# Nanobody substitutions at the surface of an archaeal nuclease domain

The target is the Phage-Barnase-EndoU-ColicinE5/D-RelE like nuclease 2 domain-containing protein of a Candidatus Bathyarchaeota archaeon.

Target sequence: MEGCDEFTVSDNVVKHVFKRHRDWVNMIGLRSVEDVKTFMMDVLKRPDEVYRDNFNGNIRYFLRRISDDYWLCVITVGSEARTAYLINQKKYSRYRVARWL

Starting nanobody, numbered sequentially rather than by an antibody scheme: QVQLQESGGGLVQAGGSLRLSCVASGRLSSDAILVWFRQAPGKERKFVAAIRGSKYKYAESVKGRFTISRDNAKNTVHLQMNSLKPEDTAVYYCHSEDLIGPDEYWGKGTQVTVSS

All structures and binding outcomes here are predictions from a modeled interface, not measurements.

## CDR3 and the neighboring loops

The nanobody mutant A50→L/Y56→T/E97→L/P102→A is predicted to bind worse than the starting design. It yields no reliable model of the complex, so its contacts are unknown. In the starting CDR3, E97 forms salt bridges with target R94 and R99, and P102 rests against target H21 and Y85, while A50 and Y56 in CDR2 only graze target F55. Leucine cannot form those salt bridges, which may contribute to the loss.

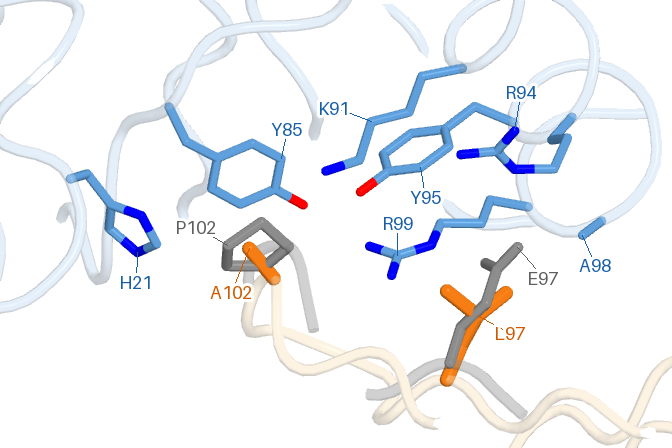
Nanobody P102→A and E97→L near target H21, Y85, R94 and R99, with old side chains in gray, new ones in orange and target residues in blue. Only one of the repeated predictions is pictured each time, with dashes for its possible hydrogen bonds; only those that persist from model to model count as bonds in the text.

I33→L in CDR1 increases predicted affinity and becomes the current lead. Both side chains lie against target F55 and R99, so no new partner explains the gain. Moving the branch point away from the backbone may let the same hydrophobic volume fit better.

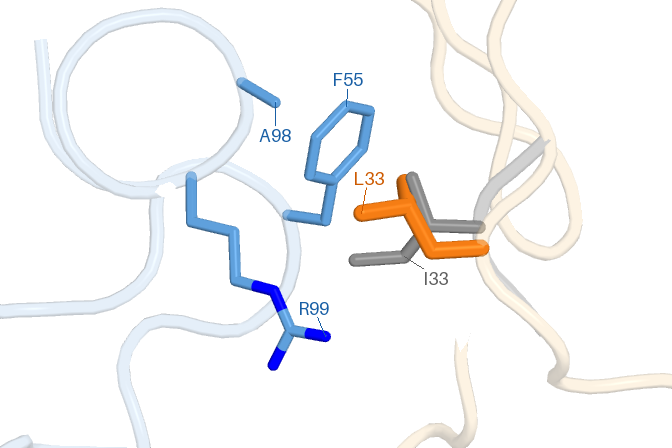
Nanobody I33→L beside target F55, A98 and R99.

With E97→D/I100→W/G101→T/P102→G, all in CDR3, predicted binding improves. I100 contacts target I75, R82 and T83, whereas the larger W100 covers target I59, I75, V77 and R82 and hydrogen-bonds to T83 through its backbone. This largely hydrophobic patch on the target's strands plausibly suits a broad indole ring.

The shorter D97 keeps the salt bridge to target R99 but gives up R94. T101 trades a backbone hydrogen bond to target Y85 for contact with R20, and G102 sheds proline's packing while keeping its backbone hydrogen bond to target K91. Nanobody L33 and V35 also gain contact with target A98. No substitution can be credited alone, and all four join L33 in the current lead.

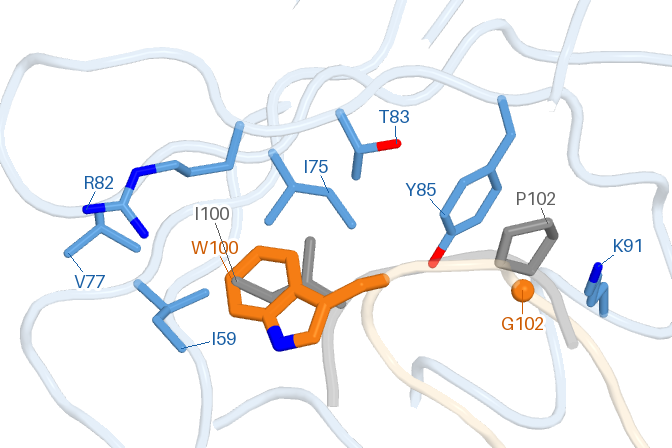
Nanobody I100→W and P102→G with target I59, I75, V77, R82, T83 and K91.

## The surface around target F55

A50→S/K55→R/D103→E gives a predicted loss. In CDR2, S50 remains marginal to the interface, and R55 adds a hydrogen bond to the backbone of target F55. In CDR3, E103 preserves the salt bridge to target R20. These conservative changes explain little locally, although nanobody V35 loses target A98 and nanobody D98 loses its backbone hydrogen bond to target R99.

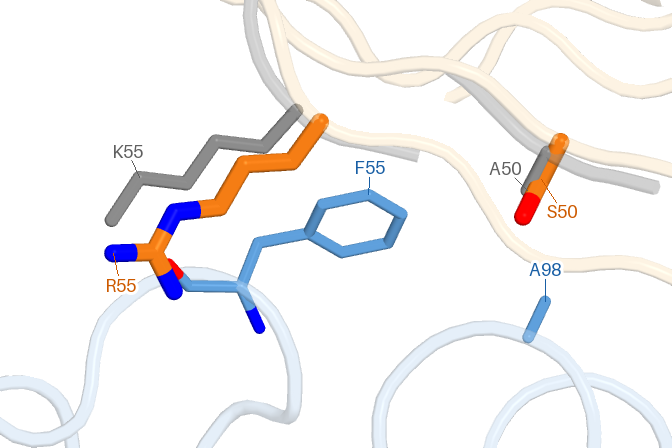
Nanobody K55→R and A50→S near target F55 and A98.

L33→F is also inferior by the score. Leucine sits against target F55 and A98, while phenylalanine contacts F55 and R99. Nearby, nanobody V35 loses target A98 and nanobody K57 loses its packing on target F55. The rigid ring may be too bulky here, disturbing its neighbors.

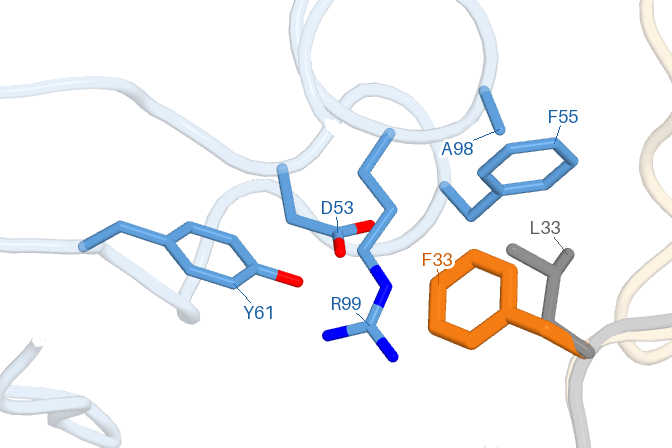
Nanobody L33→F among target F55, A98 and R99.

## CDR3 and the target's basic residues

L33→F/D98→E/G102→I/E104→L is predicted to bind far worse, and no dependable pose emerges. Besides repeating the unfavorable phenylalanine, it puts a branched side chain where glycine hydrogen-bonds to target K91. It also removes the charge with which E104 pairs with target K91 and R94. Each is a plausible cost, but their shares are unknown.

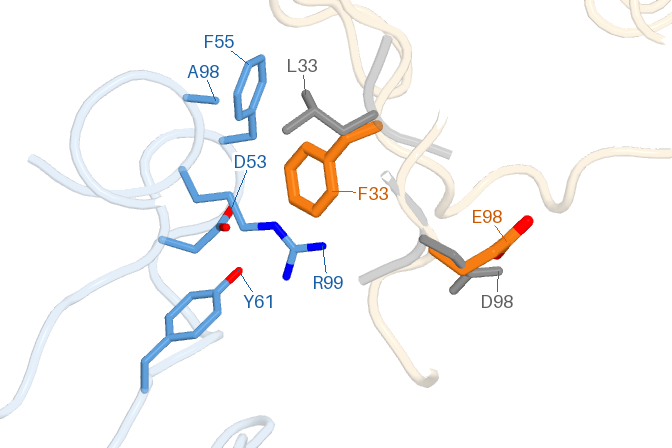
Nanobody L33→F and D98→E near target F55, Y61, A98 and R99.

Predicted affinity falls sharply with A50→G/D97→N/D98→I/L99→T. N97 replaces the salt bridge to target R99 with hydrogen bonds to Y95 and R99, and I98 loses the backbone hydrogen bond to that arginine. T99 contacts target I75 and hydrogen-bonds to R99, but lacks leucine's packing against Y61. G50 remains peripheral. The new polar contacts may be poor compensation for removing negative charge beside a basic helix.

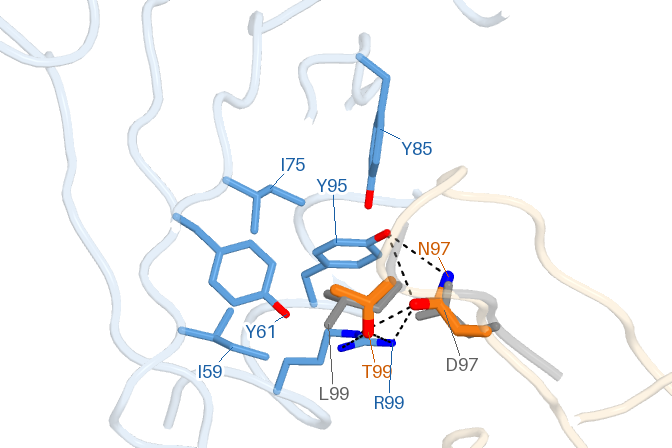
Nanobody L99→T and D97→N with target Y61, I75, Y95 and R99.

G102→Y alone produces a large predicted loss. Tyrosine lies against target Y85 and K91 and hydrogen-bonds to the backbone of L86, but glycine's backbone hydrogen bond to K91 disappears. Nanobody L33 and V35 also lose target A98. Accommodating the ring probably shifts the loop and the binder around it, so added local contacts need not improve the whole interface.

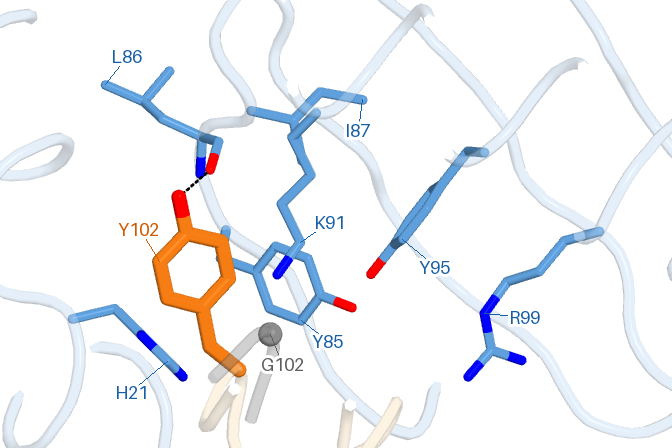
Nanobody G102→Y beside target Y85, L86 and K91.

V35→L/Y56→I/D103→G/E104→N is far inferior by the score. G103 loses the salt bridge to target R20, and N104 loses those to target K91 and R94. L35 in CDR1 makes less contact with target A98 than valine does, while position 56 stays marginal. Lost charge pairing is the likeliest explanation, though it is not isolated.

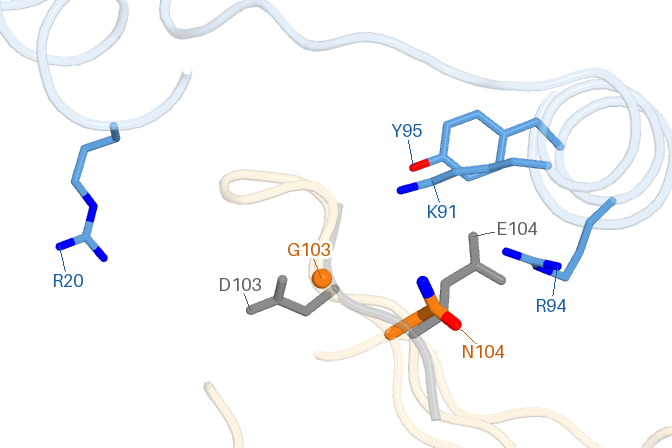
Nanobody E104→N and D103→G near target R20, K91 and R94.

For I51→V/R52→Y/L99→D/D103→S, predicted binding is greatly reduced. Y52 still contacts target F55 but cannot replace arginine's salt bridge to target D53, and S103 gives up the bridge to target R20. D99 gains a salt bridge to target R99 and a hydrogen bond to Y61, yet sits near the like-charged D53. V51 makes no lasting contact. The lost pairings and possible repulsion may outweigh the additions.

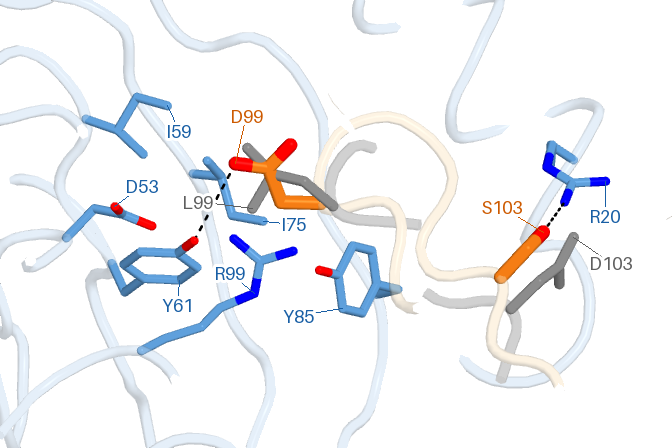
Nanobody L99→D and D103→S with target R20, D53, Y61 and R99.

## CDR1 and CDR2 beside the target loop

A50→V leaves predicted binding essentially unchanged, and the current lead keeps alanine. Valine makes fuller contact with target F55, but nanobody K57 loses its packing there and nanobody V35 loses target A98. The gains and losses may roughly cancel.

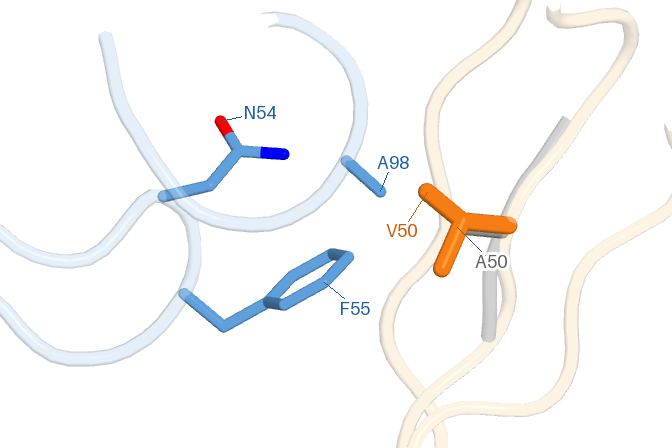
Nanobody A50→V near target N54, F55 and A98.

L33→S/A50→M/R52→K/T101→Y is predicted to bind worse. Serine gives up leucine's contacts with target F55 and A98. M50 reaches A98 instead, but nanobody V35 and framework F47 lose it. K52 keeps the salt bridge to target D53 while approaching the positive R99, and Y101 contacts target H16 as well as R20. Reduced hydrophobic packing around F55 and A98 is a plausible cause.

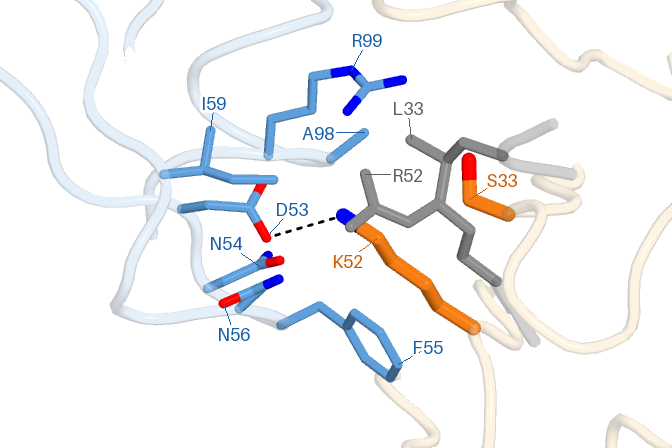
Nanobody R52→K and L33→S near target D53, F55, A98 and R99.

A large predicted loss follows L33→T/Y56→N/L99→G/T101→V. T33 retains target F55 but not A98. G99 keeps the backbone hydrogen bond to target Y85, with no side chain to cover Y61 and R99. V101 only brushes target R20 and H21, and N56 stays peripheral. Shrinking both leucines probably leaves the interface underpacked.

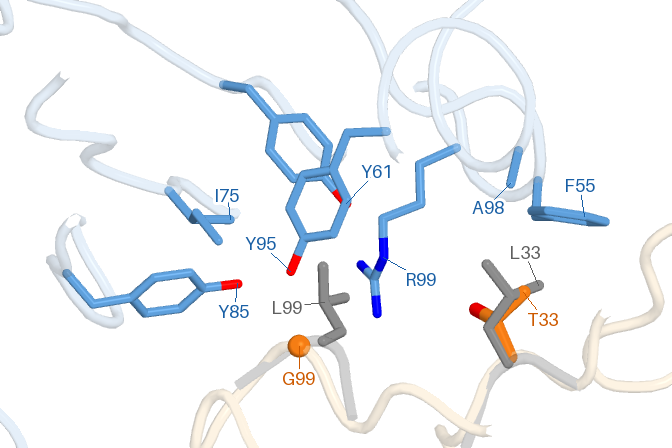
Nanobody L99→G and L33→T with target F55, Y61, Y85, A98 and R99.

## The base of CDR3 and the interface rim

Predicted affinity decreases with R52→K/D97→V/L99→E. Here K52 loses the salt bridge to target D53 and lies near the like-charged R99. V97 contacts target Y95 but cannot pair with R99. E99 takes over that pairing while losing leucine's contact with target Y61. Relocating the acid apparently does not make up for the other losses.

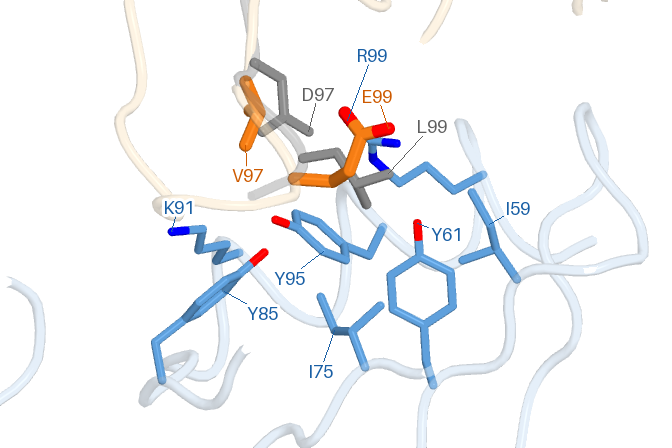
Nanobody L99→E and D97→V near target Y61, Y85, Y95 and R99.

H95→R, at the start of CDR3, gives a predicted loss. Histidine only grazes target R94, whereas arginine presses against it. With no other contact changing, repulsion between the positive charges is the likely reason.

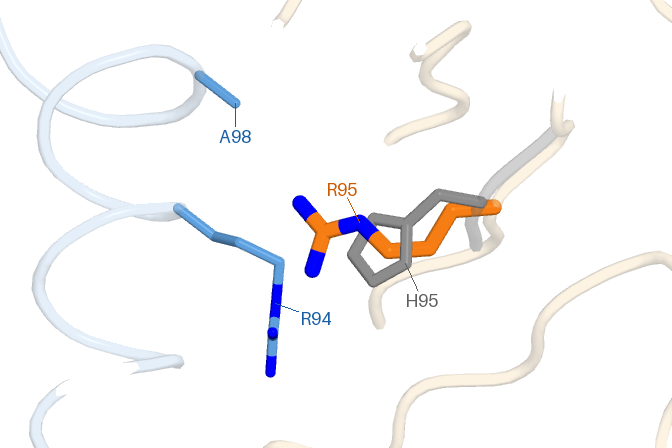
Nanobody H95→R beside target R94 and A98.

L99→R likewise reduces predicted binding. The arginine forms a salt bridge with target D53, hydrogen-bonds to Y61 and contacts I59. However, leucine's packing against target Y61 and R99 is gone, as is the backbone hydrogen bond from nanobody D98 to target R99. Flanked by opposite charges and an aromatic ring, this site may suit a neutral hydrophobic side chain better than either charge.

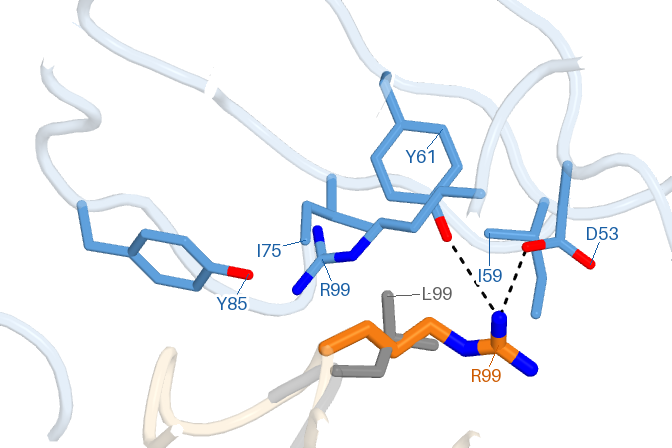
Nanobody L99→R among target D53, I59, Y61 and R99.

S30→K/Y56→T/D98→H is superior by the score and becomes the current lead. The contacts do not explain the gain. Position 30 in CDR1 has no steady target contact before or after, and T56 is as marginal as the tyrosine it replaces. H98 only skims target Y85 and R99, losing the backbone hydrogen bond to R99, and nanobody L99 no longer packs against that arginine.

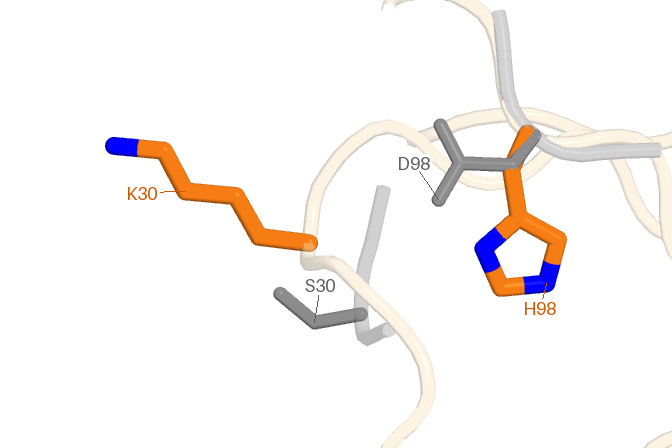
Nanobody D98→H and S30→K, with no target residue close enough to be drawn.

## What the target wants from a binder

The best design overall carries S30→K/I33→L/Y56→T/E97→D/D98→H/I100→W/G101→T/P102→G. It is predicted to bind far better than the starting nanobody, with a confidently modeled interface.

Final nanobody: QVQLQESGGGLVQAGGSLRLSCVASGRLSKDALLVWFRQAPGKERKFVAAIRGSKTKYAESVKGRFTISRDNAKNTVHLQMNSLKPEDTAVYYCHSDHLWTGDEYWGKGTQVTVSS

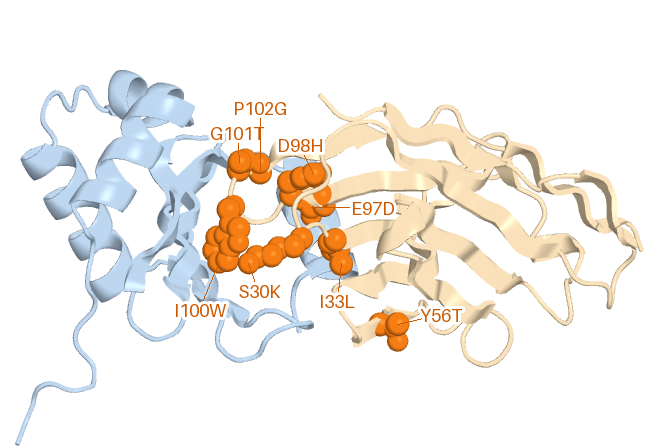
The final complex, with the target in pale blue, the nanobody in pale orange and side chains that differ from the start as orange spheres.

The predictions favor hydrophobic side chains of the right size. Nanobody L33 fits against target F55, A98 and R99 better than isoleucine or phenylalanine, and L99 covers target Y61. Nanobody W100 spans the target's I59, I75 and V77, although it was introduced only in combination. Backbone hydrogen bonds from nanobody L99, W100 and G102 to target Y85, T83 and K91, respectively, help hold CDR3 in place.

They also favor matched charges, with nanobody D97, D103 and E104 facing target R99, R20 and R94, and nanobody R52 facing target D53. This evidence comes from combined substitutions. Nanobody K55 and K57 flank target F55, while framework F37 and W106 contact target R94 and F47 contacts V97 and A98. These framework residues and K57 were never varied.

The predictions disfavor a bulky side chain at nanobody position 102, phenylalanine at 33, arginine at 95, and charged or small replacements for L99. Every mutant that neutralizes the acid at 97, 103 or 104 also fares worse. An extra hydrogen bond or salt bridge does not ensure a predicted gain, particularly when it costs existing packing or backbone contacts.